# Designing a nanobody against a Mycolicibacterium DUF732 domain-containing protein

Target sequence: MFDRRRVVSKIGVTLGAIALGTAASLAQAAPAAADNEQFLHGLEERYAFMTPQQLLAAGHKACAVVNTGVPAADASDVIDHQWGLSPSVAMDIVTSAITNLDC

Starting nanobody, numbered sequentially along its chain: EVQLVESGGGVVQPGGSLRLSCAASGSIDSILLMAWYRQAPGKQRELVALITSKGRIHSADSVKGRFTISRVNAKDTVYLQMNSLRPEDTALYYCYMYALVDGDSEDYWGQGTLVTVSS

All structures and binding outcomes here are computed predictions, not measurements.

## 1. Position 100

Does L to R at binder position 100 affect binding? It seems to: predicted binding weakens sharply against the starting design, our first reference. L100, in CDR3, only grazes the target's Q82, yet the candidate has no reliable placement. So slight a contact does not explain the loss.

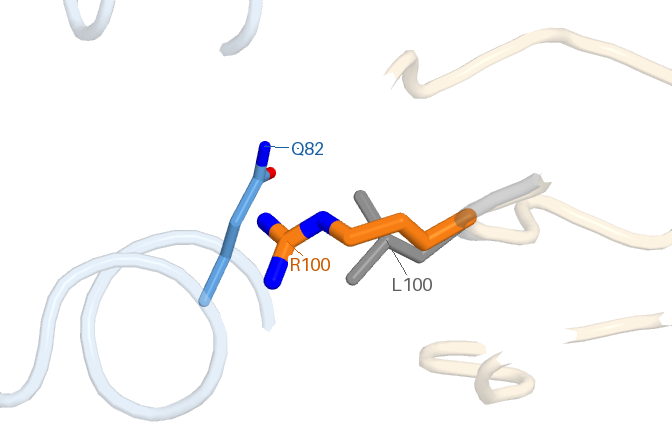
L to R at position 100 near the target's Q82, overlaid on the reference pose, with the old side chain gray, the new one orange and target residues blue. Dashes in these pictures mark polar contacts in a single prediction; the text counts only contacts that most of the models share.

## 2. Position 105

Does S to A at position 105 hurt binding? Yes, the model says it does. S105, in CDR3, hydrogen-bonds to the target's Q82 and, through its backbone, to K61. Alanine yields no convincing complex, suggesting that the serine hydroxyl matters.

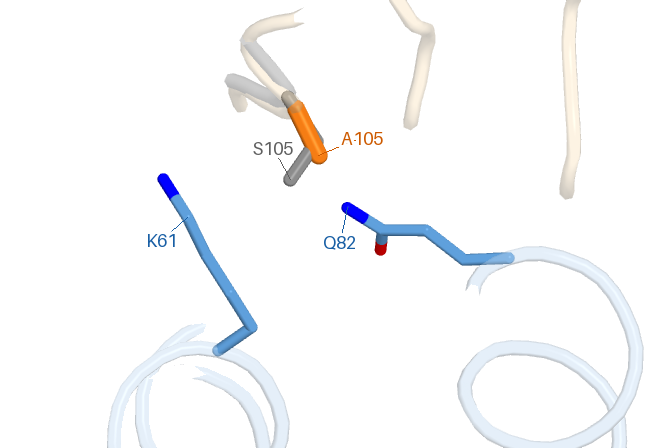
S to A at position 105, overlaid on the reference pose beside the target's K61 and Q82.

## 3. Position 53

Consider S to L at position 53. Does it raise, lower or preserve binding? It lowers predicted binding greatly. S53, in CDR2, rests against the target's H81 and hydrogen-bonds to it. Leucine is bulkier and lacks the hydroxyl, which may be why the binder's placement becomes uncertain.

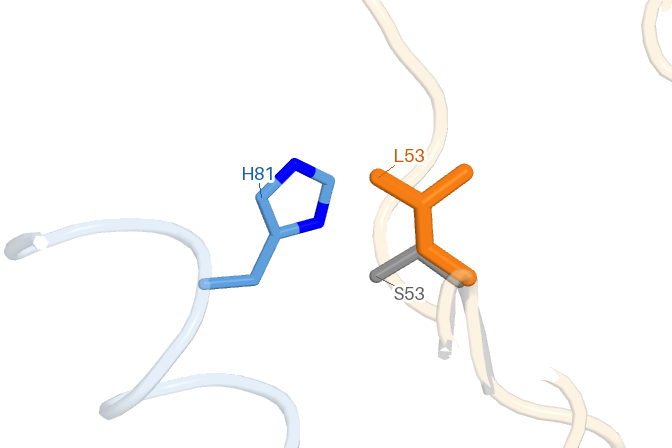
S to L at position 53, overlaid on the reference pose beside the target's H81.

## 4. Position 58

Gain, loss or no change from H to P at position 58? A large predicted loss. H58, in CDR2, leans on the target's P71, while the candidate has no dependable pose. Proline removes the imidazole ring and may also distort the backbone.

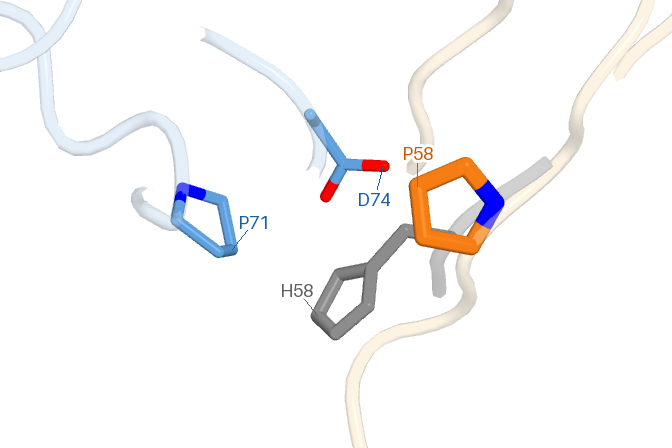
H to P at position 58, overlaid on the reference pose near the target's P71 and D74.

## 5. Position 96

Good or bad for binding: Y to N at position 96? Very bad, by prediction. Y96, at the base of CDR3, packs against the target's T68. Small, polar asparagine probably cannot replace that broad ring, and no clear binding mode emerges.

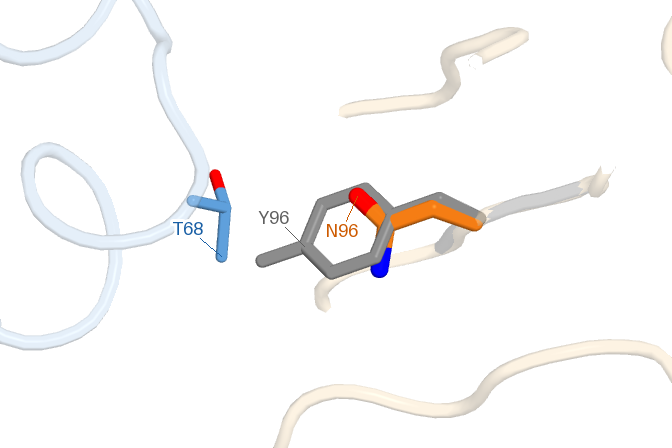
Y to N at position 96, overlaid on the reference pose beside the target's T68.

## 6. Position 107

What does D to E at position 107 do to the interaction? It loosens the modelled interaction severely. D107, in CDR3, only brushes the target's T68. Glutamate keeps the charge and adds one methylene, yet leaves the pose unresolved, a result the contacts cannot explain.

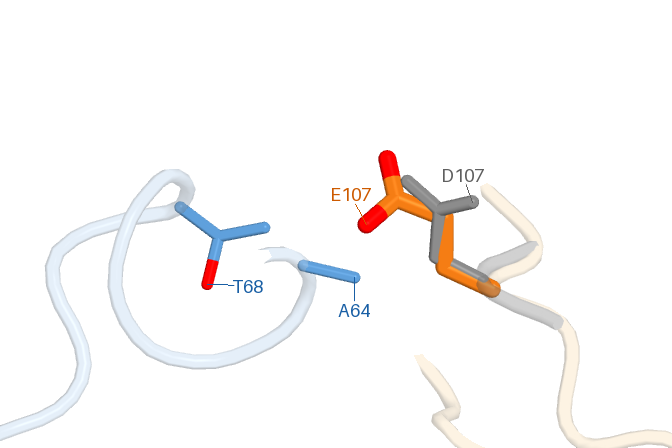
D to E at position 107, overlaid on the reference pose near the target's A64 and T68.

## 7. Position 33

Does L to A at position 33 affect binding? It appears to: computed binding falls steeply. L33, in CDR1, lies against the target's V70 and V78. Alanine is probably too short to cover these hydrophobic side chains, and the candidate is not placed with confidence.

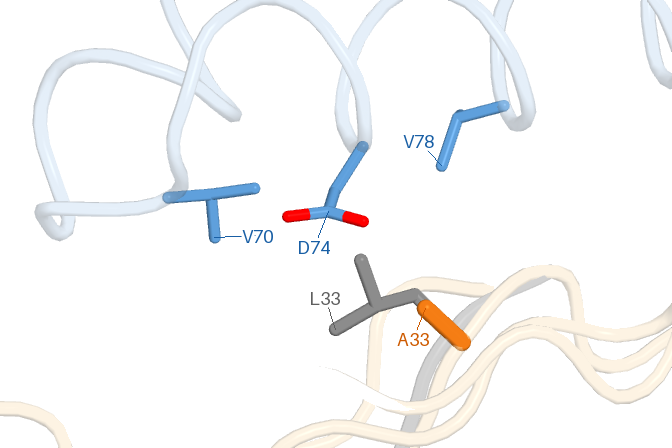
L to A at position 33, overlaid on the reference pose near the target's V70, D74 and V78.

## 8. Positions 50 and 56

Do L to P at position 50 and R to Y at position 56 hurt binding? Yes, badly, in the prediction. In CDR2, L50 packs against the target's V70 and D74, while R56 forms salt bridges with D74 and D77. The candidate has no trustworthy pose. Backbone strain from proline, loss of the positive charge, or both could be responsible.

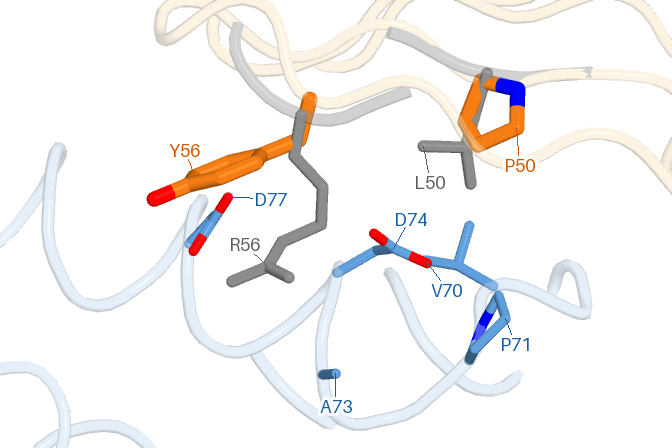
L to P at position 50 and R to Y at position 56, overlaid on the reference pose near the target's V70, D74 and D77.

## 9. Position 105

Consider S to W at position 105. Does binding rise, fall or hold? It is predicted to fall a long way. Serine's hydrogen bonds to the target's K61 and Q82 give way to an uncertain pose. Like alanine, tryptophan lacks the hydroxyl, and its bulk may add crowding.

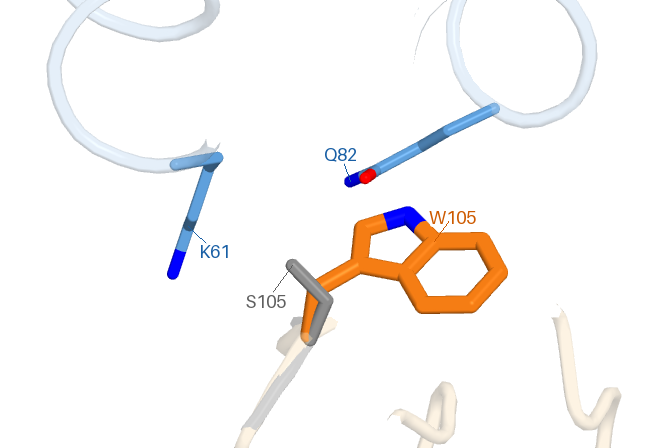
S to W at position 105, overlaid on the reference pose beside the target's K61 and Q82.

## 10. Position 30

Gain, loss or no change from S to D at position 30? A predicted gain. S30, in CDR1, has no lasting contact with the target, whereas D30 hydrogen-bonds to its H81. A carboxylate is a good acceptor for a histidine NH, which plausibly explains the benefit. This candidate becomes the reference.

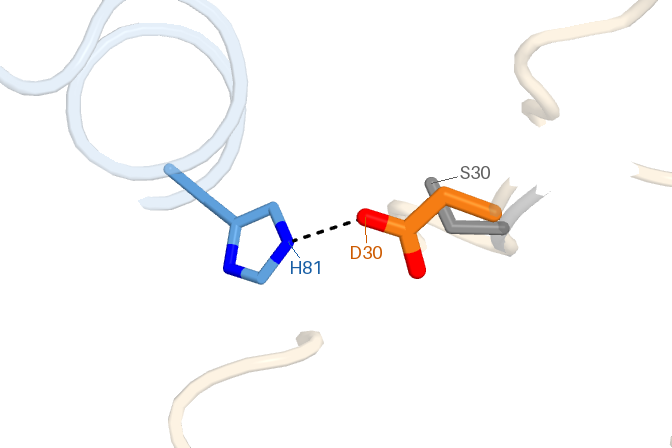
S to D at position 30, with the target's H81.

## 11. Position 98

Good or bad for binding: Y to F at position 98? Good, according to the model. Both rings pack from CDR3 against the target's V65 and V78. The contacts do not distinguish them, though shedding a hydroxyl may suit these nonpolar neighbors. The reference now carries D30 and F98.

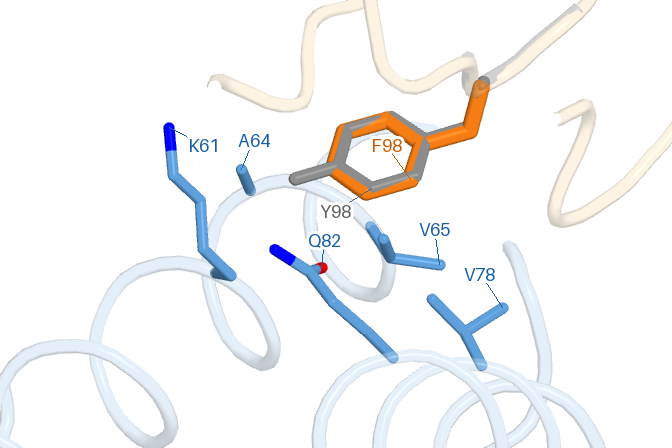
Y to F at position 98, with target residues including V65 and V78.

## 12. Position 105

What does S to M at position 105 do to the interaction? It greatly loosens the predicted interaction, and the candidate finds no settled pose. Even a flexible side chain fails to replace the serine that bonds to the target's K61 and Q82. Together with alanine and tryptophan, this points to a need for something small and polar.

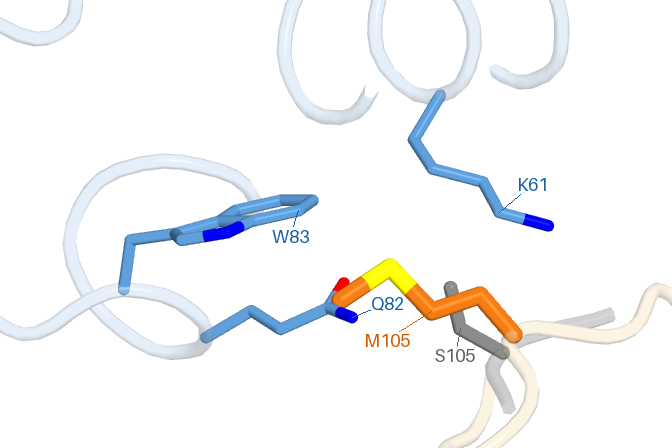
S to M at position 105, overlaid on the reference pose near the target's K61, Q82 and W83.

## 13. Positions 32 and 58

Do L to F at position 32 and H to K at position 58 affect binding? They seem to: predicted binding is far weaker, and the binder sits differently. In CDR1, L32 packs against the target's V78, H81 and Q82, but F32 meets T95 and T99. Binder position 58 moves from the target's P71 to N67. This candidate cannot tell us which mutation drives the shift.

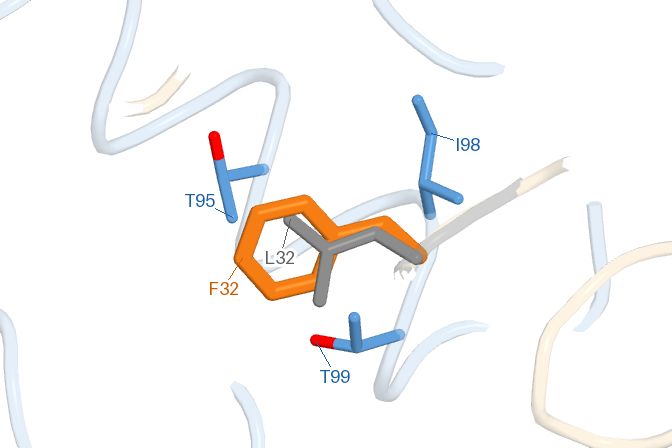
L to F at position 32, with the reference binder overlaid on the new pose near the target's T95, I98 and T99.

## 14. Positions 32 and 98

Do L to F at position 32 and F to T at position 98 hurt binding? No, together they are predicted to help. F32 keeps leucine's contacts with the target's V78, H81 and Q82, so phenylalanine can fit the original site. T98 gives up the target's V65, retains V78 and hydrogen-bonds to K61.

CDR3 rearranges its hold on that lysine: the salt bridge passes from D104 to D107, and S105 trades its backbone hydrogen bond for one from the side chain. This network may contribute, but neither mutation can be credited alone. Both join D30 in the reference.

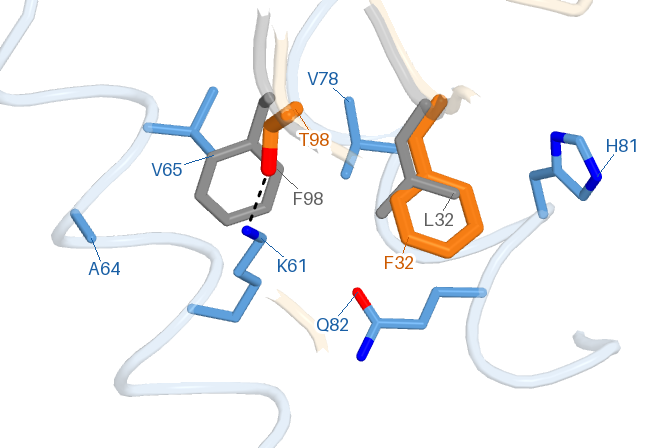
L to F at position 32 and F to T at position 98, with target residues including K61, V78, H81 and Q82.

## 15. Position 50

Consider L to H at position 50. Does it raise, lower or preserve binding? It lowers computed binding substantially. H50 keeps leucine's contacts with the target's V70 and D74, reaches P71 and hydrogen-bonds to D74. The binder's D30 and L47 also gain packing, while T98 loses the target's V78. Added contacts are evidently no guarantee, and a polar ring may be a poor cover for the target's V70.

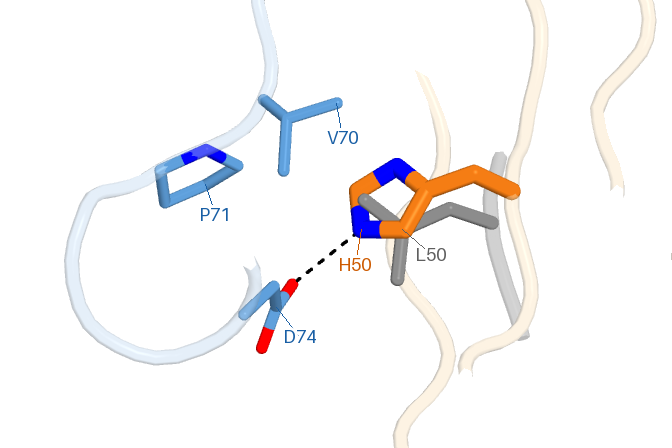
L to H at position 50, with the target's V70, P71 and D74.

## 16. Positions 98 and 100

Gain, loss or no change from T to F at position 98 with L to R at position 100? A predicted loss. F98 packs against the target's K61, V78 and Q82 but cannot keep threonine's hydrogen bond. R100 bonds to the target's Q82 backbone, where L100 has no stable contact.

The binder's R56 and H58 gain packing, but CDR1 slips: D30 loses its bond to the target's H81, F32 leaves V78, and L33 leaves V70. That may outweigh the gains, though either mutation could cause it.

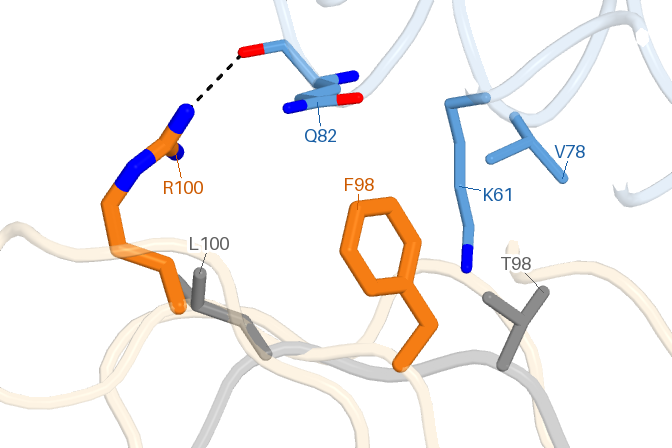
T to F at position 98 and L to R at position 100, with the target's K61, V78 and Q82.

## 17. Positions 58 and 98

Good or bad for binding: H to R at position 58 with T to F at position 98? Very bad, the model predicts. R58 keeps the target's P71 and adds a salt bridge to D74. F98 packs against the target's K61, V65 and V78, but the polar links from binder positions 98, 105 and 107 to K61 disappear. Losing that network may be the cost, although the mutations' effects are not separated.

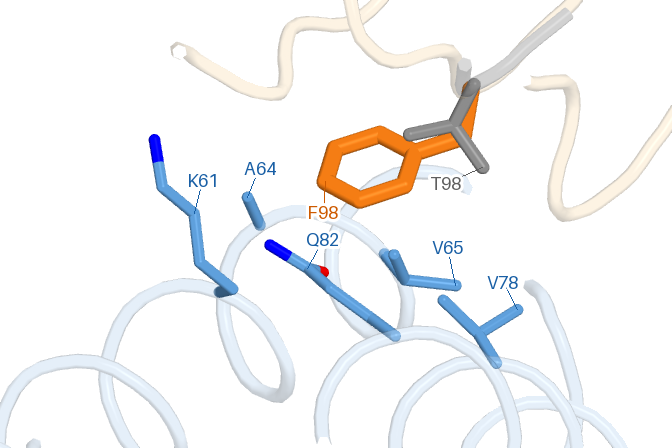
T to F at position 98, with target residues including K61, V65 and V78.

## 18. Position 107

What does D to Q at position 107 do to the interaction? It loosens the predicted interaction. D107's salt bridge with the target's K61 is replaced by Q107 packing against A64 and bonding to its backbone. The binder's S105 regains its backbone bond to K61, but T98 loses both K61 and V78. Since glutamate also fares poorly in the starting design, aspartate's short length may matter alongside its charge.

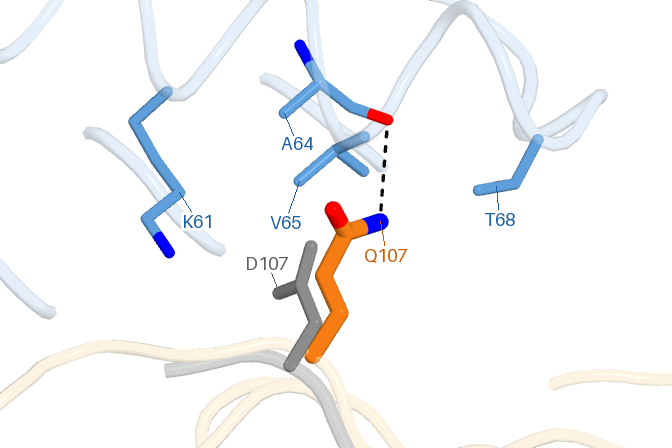
D to Q at position 107, with the target's K61, A64, V65 and T68.

## What this target wants

Candidate 14 is the best design, carrying S to D at position 30, L to F at position 32 and Y to T at position 98. It is predicted to bind far better than the start, with moderate confidence in its interface.

Final sequence: EVQLVESGGGVVQPGGSLRLSCAASGSIDDIFLMAWYRQAPGKQRELVALITSKGRIHSADSVKGRFTISRVNAKDTVYLQMNSLRPEDTALYYCYMTALVDGDSEDYWGQGTLVTVSS

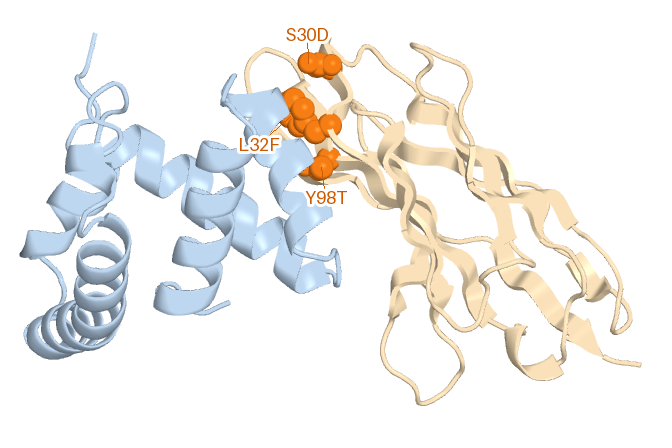
The final complex, with the target pale blue, the binder pale orange and side chains that differ from the start as orange spheres.

The predictions favor hydrophobic cover for the target's V70 and V78, supplied by the binder's F32, L33 and L50. The target's T68 sits against the binder's aromatic Y37, Y96 and W109, and its P71 against H58.

Around these, they favor short polar side chains: the binder's D30 and S53 for the target's H81, and T98, S105 and D107 for its K61. The target's acidic D74, D77 and D80 are met by the binder's T52, K54 and R56, although none of these is varied alone.

The predictions discourage shrinking binder positions 33 or 96, putting histidine at 50, replacing the serines at 53 or 105 with nonpolar residues, and lengthening D107. Every candidate that replaces H58, or adds proline or R100, also fares worse. A new hydrogen bond or salt bridge looks most useful when the existing contacts survive it.